# A nanobody against a Bradyrhizobium zinc-finger domain

An arginine on one of the target's helices stood out at this site, meeting acidic, polar and aromatic side chains of the starting binder at once. The target was a transcription factor zinc-finger domain-containing protein from an unclassified Bradyrhizobium, possibly a single domain of it, and the binder was a 117-residue nanobody. All structures and outcomes here were computed, with nothing measured experimentally.

Target sequence: MFAEMRGRRNMANLKPISCPLCGAEAQDITVATFDGRTICCGFCGDYDVSGTVFEAGLLDRLDRRRRLDALERAKGSAPSGKRPMITSHDL

Starting binder: QVQLAESGGGLVQPGGSLRLSCSASGGITSIADGGWYRQAPGKQRELVASITGGWFGNTNYADSVKGRFTISRDNVEKRVYLEMNNLKPEDTAVYYCNAFYAGVDYWGQGTQVTVSS

This is the structural model for those sequences.
Amino acid sequence: MFAEMRGRRNMANLKPISCPLCGAEAQDITVATFDGRTICCGFCGDYDVSGTVFEAGLLDRLDRRRRLDALERAKGSAPSGKRPMITSHDL
Amino acid sequence: QVQLAESGGGLVQPGGSLRLSCSASGGITSIADGGWYRQAPGKQRELVASITGGWFGNTNYADSVKGRFTISRDNVEKRVYLEMNNLKPEDTAVYYCNAFYAGVDYWGQGTQVTVSS
Repeated sequence: MFAEMRGRRNMANLKPISCPLCGAEAQDITVATFDGRTICCGFCGDYDVSGTVFEAGLLDRLDRRRRLDALERAKGSAPSGKRPMITSHDL
Repeated sequence: QVQLAESGGGLVQPGGSLRLSCSASGGITSIADGGWYRQAPGKQRELVASITGGWFGNTNYADSVKGRFTISRDNVEKRVYLEMNNLKPEDTAVYYCNAFYAGVDYWGQGTQVTVSS
């Protein structure tokens, strides 16, 4: 199970995506049990997007600068050692 | 140096069609998040059409071009297109490609579109 998640990141570079925040190359590495999304981006770093933000398409509605600001706010509230998660509060 | 290059502009009669293409070179390896803007003489640059990156690829169009223009992209070839149908004299402008990549906006040099009898 745990090796699957870490190994899936290395072997699961099967879902290339344009980073929804910055537009650079990224990977969608979301595990099946998470209803949000997990993005691995070489420019932005790794981050989560909550199920609510993802399903409602809320990032697409933000100006490009506000998308990057949302990540910075999520980083400010992230627990130590955890990926930041963008929620509706960060938008 | 990163560069965007537009092509496909030219002179066309009213009611005609053109297809603009934008390609990226240098450090840009994706133009999946981008758009087209235009500027007519004596007017401000305006958004024509945009397409977002990420999961959904949502498009947005200026009201003046809805139903006539279509933005699309080819992520493999790293190109963005603008299909312009039923062109009108008021569509005459320099058209600019835009890409948002690694947090920065990039712009092409522009291609002239002239709609005249």

That arginine was target R64, contacted by binder D33, N98, F100 and D105. Numbering runs sequentially along each chain, without an antibody scheme. Each step mutated the best design so far, called the parent sequence, and was compared with it.

## CDR2 beside target F54 and D60

Step 1 made F56Y, at a binder residue that rested against helical target F54. The mutation was predicted to leave affinity about the same and was not kept. Tyrosine retained the contact, reached target G57 and hydrogen-bonded to the backbone of target F54, apparently for little net benefit.

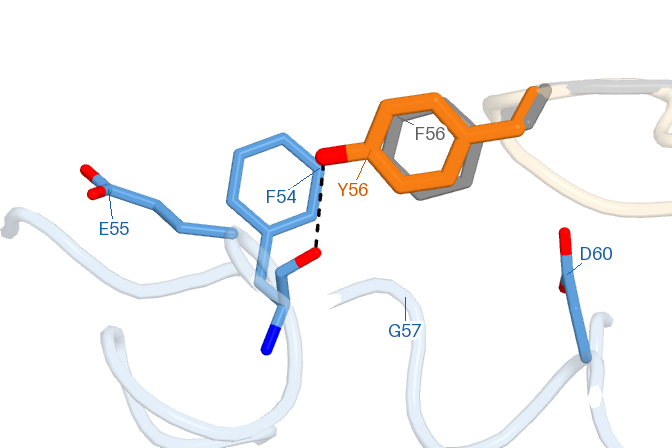
F56Y near target F54, E55, G57 and D60, with the old side chain gray, the new one orange and target residues blue. Only one of the repeated predictions is pictured each time, with dashes for its possible hydrogen bonds; the discussion ignores those that don't recur across predictions.

Step 2 made N58I, replacing an asparagine that lay against target D60 and hydrogen-bonded to it. The modelled complex strengthened, and this became the parent sequence. Isoleucine kept only the packing, but binder T52 took up hydrogen bonding to D60 and binder F56 moved against it, while binder W55 left target L59. A nonpolar residue here may have let the loop settle better around the aspartate.

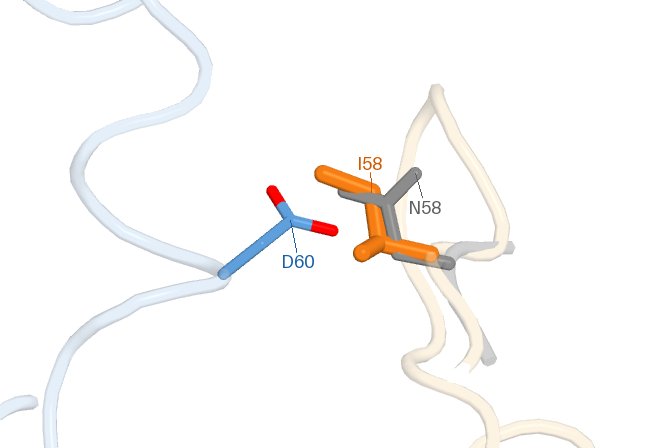
N58I beside target D60.

Step 3 exchanged that isoleucine, still against target D60, through I58L. The predicted hold was much as before, so I58 stayed. Leucine made the same contact, suggesting that the exact branching mattered little.

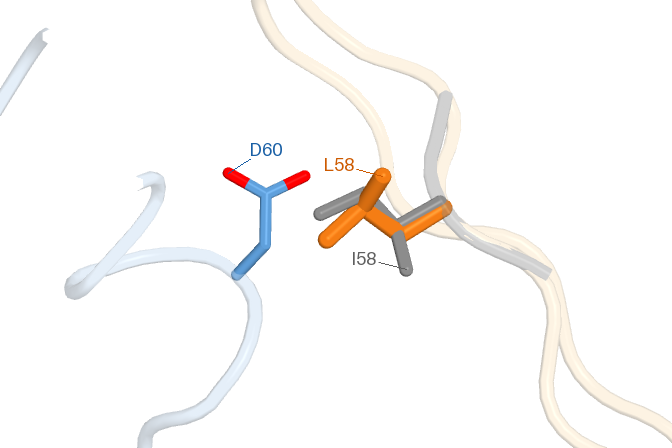
I58L beside target D60.

## CDR1 and the neighboring CDR2 contacts

Step 4 combined T29S and A32G in CDR1. Binder T29 had hydrogen-bonded to target E25, on a strand, and A32 had grazed target S18. The variant was predicted to stick better than the parent sequence and replaced it. S29 bonded to E25 through both side chain and backbone, and binder S30 gained hydrogen bonds to target S18 and the backbone of target G23. Binder G54 lost its backbone bond to S18, and W55 lost target I17 and D28. Smaller residues probably let CDR1 lie closer, though neither mutation was tested alone.

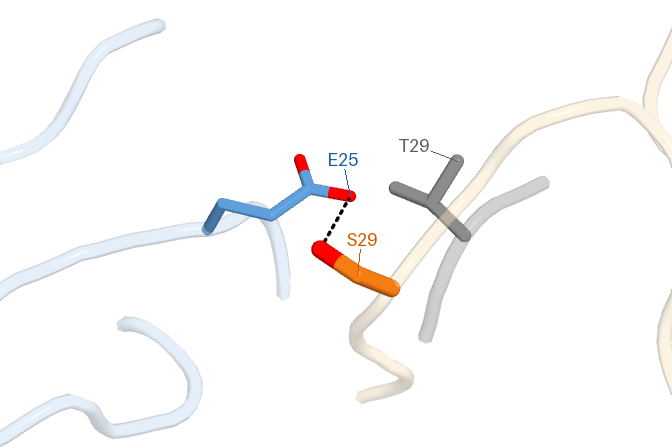
T29S beside target E25.

Step 5 brought G34S, G57F and I58L. Binder G34 and G57 had only brushed target R64 and D60, respectively, while I58 lay against target D60 and R61. Computed affinity was roughly maintained, and none was kept. L58 preserved the packing, F57 added little and S34 found no stable partner. Binder D33 lost its salt bridge to R64, a loss the contacts alone did not reconcile with the outcome.

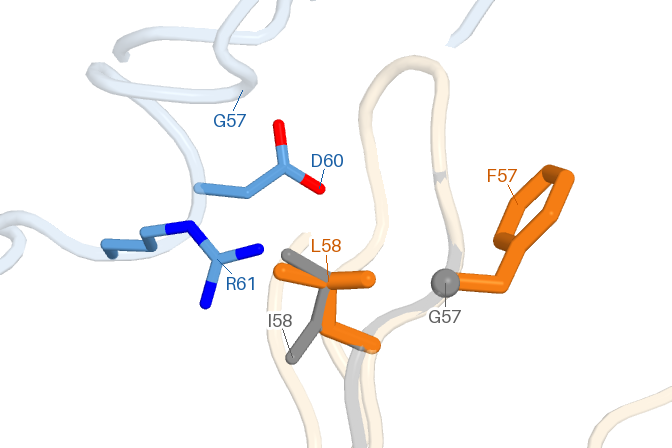
I58L and G57F near target G57, D60 and R61.

## The aromatic contacts of CDR2 and CDR3

Step 6 made I28L, T52I and W55Y. Binder I28 had skimmed target E25, T52 had hydrogen-bonded to target D60, and W55 had occupied a largely hydrophobic patch of target P20, R37, I39, V49, F54 and L59. Together they greatly reduced predicted affinity and were dropped. I52 had no hydroxyl for D60, and L28 made no lasting contact. Y55 reached target I17 and D28 but left P20, V49 and L59, while CDR1 lost bonds to target S18 and G23. Any of these losses could have contributed.

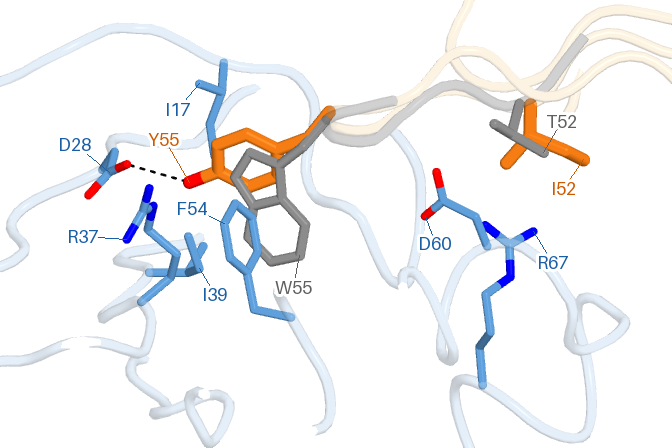
W55Y and T52I near target I17, D28, R37, I39, F54 and D60.

Step 7 combined G53K, F100Y and Y101F. Binder G53 had sat lightly by target S18, F100 against target C22 and R64, and Y101 against target A24 and E25, hydrogen-bonding to the latter. The set severely compromised predicted affinity and was discarded. No reliable pose emerged, so crowding by lysine and the shifted hydroxyl remained only possible causes.

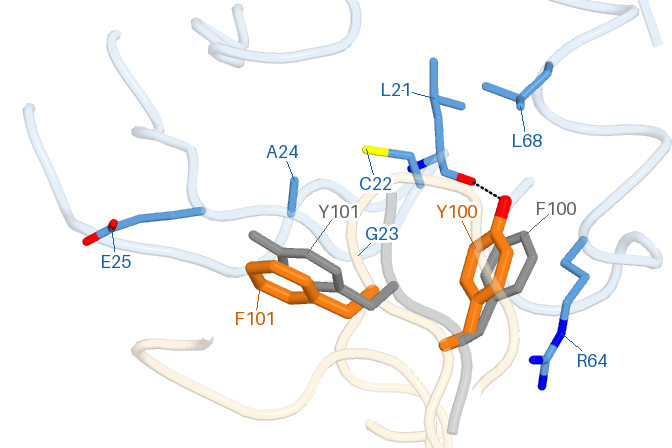
F100Y and Y101F near target C22, A24, E25 and R64.

Step 8 paired T52H with W55L, altering the binder's hydrogen bond to target D60 and its ring in the hydrophobic patch. The modelled complex weakened sharply, and the parent sequence stayed. The binder could not be placed with confidence; leucine may have underfilled the patch, or histidine may have fitted poorly beside D60.

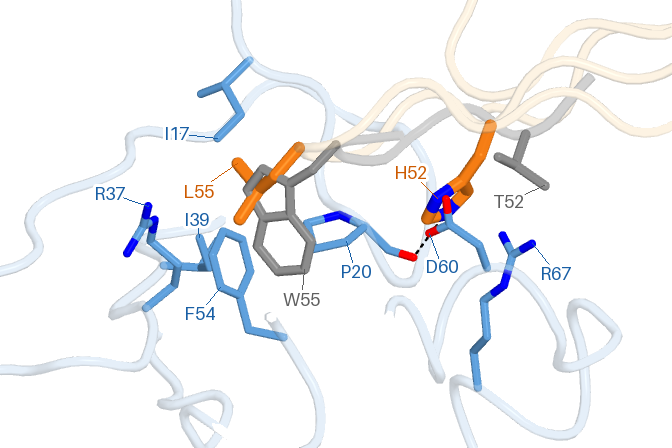
T52H and W55L near target P20, R37, I39, F54 and D60.

Step 9 revisited F56Y, with binder F56 now touching target F54, G57 and D60. The predicted grip was essentially unchanged, and the mutation was set aside. The bond to the target F54 backbone returned, and the backbones of binder Y56 and G57 bonded to D60. Extra hydrogen bonds may gain little when they merely replace bonds to water.

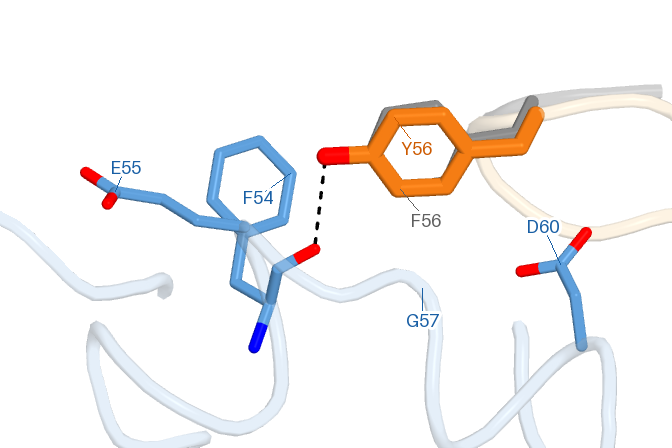
F56Y near target F54, E55, G57 and D60.

## The target strands around S18 and E25

Step 10 made S29A, where the binder's serine bonded to target E25 through side chain and backbone. The variant was expected to stick less well than the parent sequence and was not kept. Alanine retained the backbone bond and touched E25, but binder S30 lost its packing on E25 and its bond to target S18. The hydroxyl probably both engaged the carboxylate and positioned the loop.

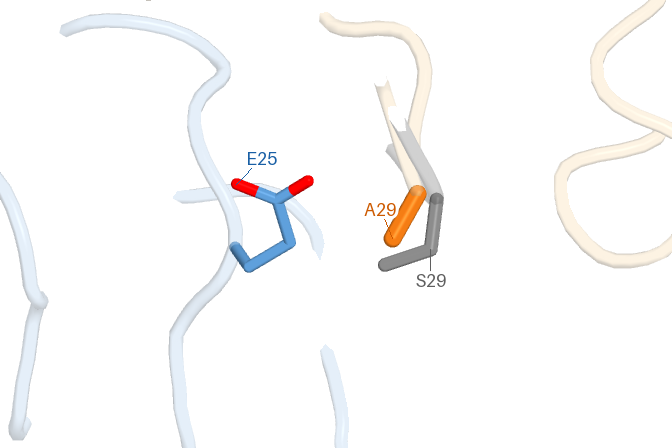
S29A beside target E25.

Step 11 made G32R, at a binder glycine in faint contact with target S18 and G23. Computed affinity worsened greatly, so glycine stayed. Arginine pressed against S18, while binder S30 lost its bond to the G23 backbone and binder I31 its backbone bond to S18. The long side chain likely displaced CDR1.

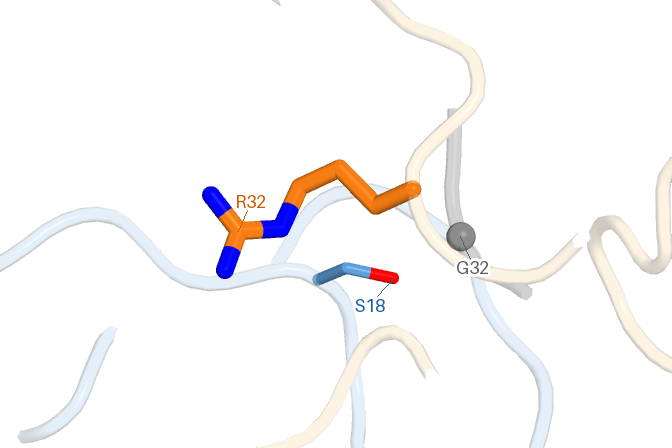
G32R beside target S18, with the old binder laid onto the new pose.

Step 12 made S29V, D33P and Y101W. Binder S29 and Y101 had hydrogen-bonded to target E25, and D33 had formed salt bridges with target R64 and R67. The combination was strongly affinity-reducing in the prediction and was dropped. Without a dependable pose the cause was uncertain, although it removed both hydroxyls and the negative charge.

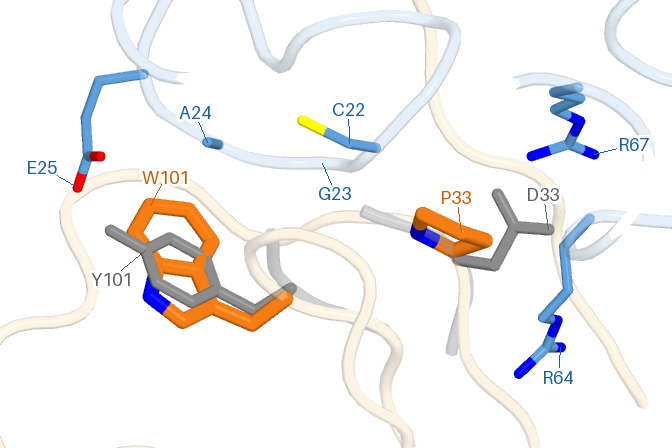
Y101W and D33P near target A24, E25, R64 and R67, with the variant laid onto the earlier design's pose.

Step 13 combined S30T, T52I and Y101K. Binder S30 had engaged target S18, G23 and E25, T52 target D60, and Y101 target A24 and E25. These mutations cut predicted affinity steeply and were discarded. No convincing pose was found. Lysine might have paired with E25, but any such benefit apparently could not offset the other changes.

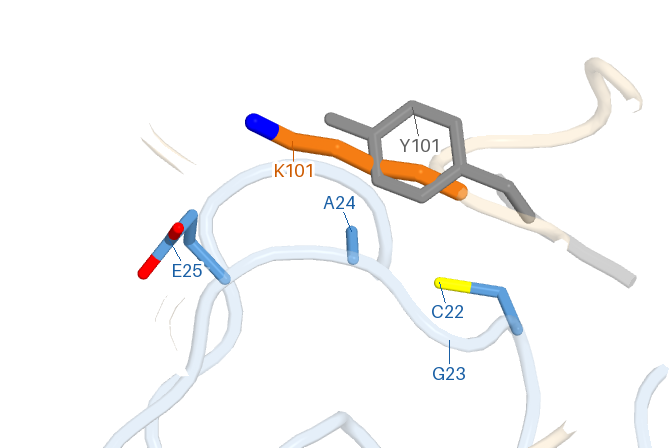
Y101K near target C22, G23, A24 and E25.

Step 14 made I28G, S30D and F100L. Binder I28 had grazed target E25, S30 had bonded to target S18 and G23, and F100 had lain against target C22 and R64. The modelled complex became far weaker, and the parent sequence stood. D30 contacted only S18, while L100 kept both partners and added G23. Binder W55 regained target I17 and D28, but S29 lost its backbone bond to E25 and D33 lost R64. An aspartate near acidic E25 may have unsettled CDR1.

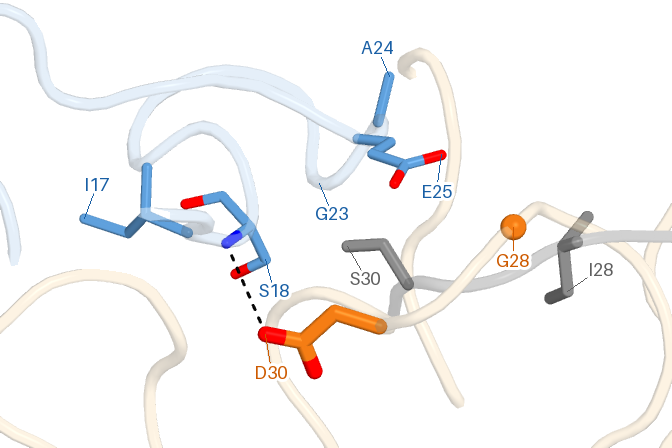
S30D and I28G near target S18, G23, A24 and E25.

## The target helices and the C22 loop

Step 15 made S29R, T52W and N98E, at binder residues that hydrogen-bonded to target E25, D60 and R64, respectively. The predicted hold was much looser, and none was kept. E98 formed a salt bridge with R64, but R29 formed none with E25, and binder D105 lost one with target R65. W52 lay against D60 and target R67 without a hydrogen bond. Losing the small hydroxyl side chains may have outweighed the new charge pair.

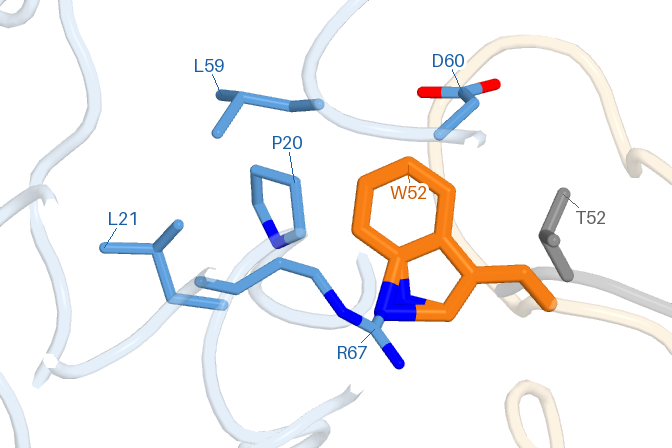
T52W near target P20, L21, L59, D60 and R67.

Step 16 combined W55F, F56Y and A102T. Binder W55 had filled the hydrophobic patch, F56 had touched target F54, G57 and D60, and A102 had met target F43 and paired backbones with target C22. The variant was predicted to bind better and became the parent sequence. F55 kept the patch except target L59 and gained a backbone bond to D60. The bonds seen in step 9 returned, and T102 kept alanine's contacts. Since F56Y alone had been neutral, the gain probably involved one or both other mutations.

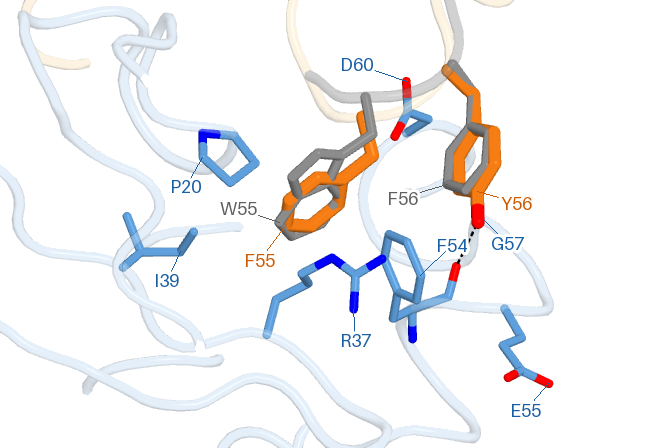
W55F and F56Y near target P20, R37, I39, F54, G57 and D60.

Step 17 made G32L and G103V. Binder G32 had skimmed target S18 and G23, and G103 had paired backbones with target C22. Computed affinity fell greatly, and both were dropped. L32 spread across target P20 through G23, and V103 touched target F43, but the bond from position 103 to C22 disappeared, as did binder S29's bonds to target E25. Added bulk likely pushed the loops out of register.

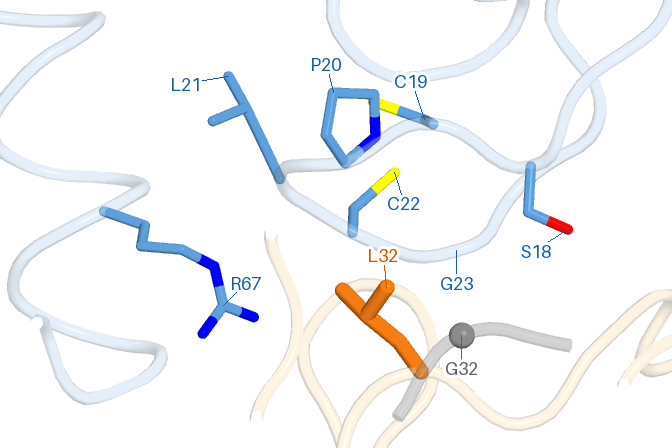
G32L near target P20, L21, C22 and G23.

## The whole interface

The best design came from step 16 and carried T29S, A32G, W55F, F56Y, N58I and A102T. It was predicted to bind far better than the starting binder, with a confidently modelled interface.

Final binder: QVQLAESGGGLVQPGGSLRLSCSASGGISSIGDGGWYRQAPGKQRELVASITGGFYGITNYADSVKGRFTISRDNVEKRVYLEMNNLKPEDTAVYYCNAFYTGVDYWGQGTQVTVSS

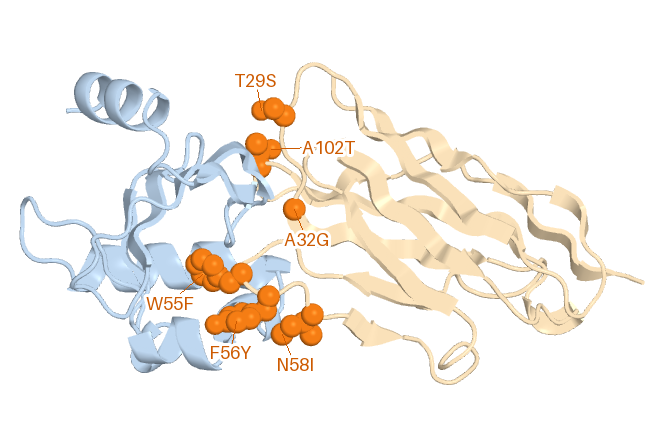
The final complex, with the target pale blue, the binder pale orange and side chains that differ from the start as orange spheres.

## What the target wants

Along target S18, G23 and E25, the predictions favored a compact CDR1, with serines at binder 29 and 30 and glycine at 32. In the hydrophobic patch they favored a nonpolar aromatic ring at binder 55, with phenylalanine in the best design. Around target D60 they favored threonine at binder 52, either phenylalanine or tyrosine at 56, and isoleucine or leucine at 58.

The favored designs also kept binder D33, N98 and D105 facing target R64, F100 against target C22 and R64, Y101 on target E25, and the backbones of 102 and 103 bonded to C22. Those positions were changed only in combination, or not at all, so their individual requirements remained less certain.

The clearest changes to avoid, by prediction, were losing the hydroxyl at binder 29 and adding a large side chain at 32. Every replacement of T52 or Y101 also fared poorly, though always alongside other mutations. Overall, the predictions favored preserving the close fit of the loops over adding bulk or charge.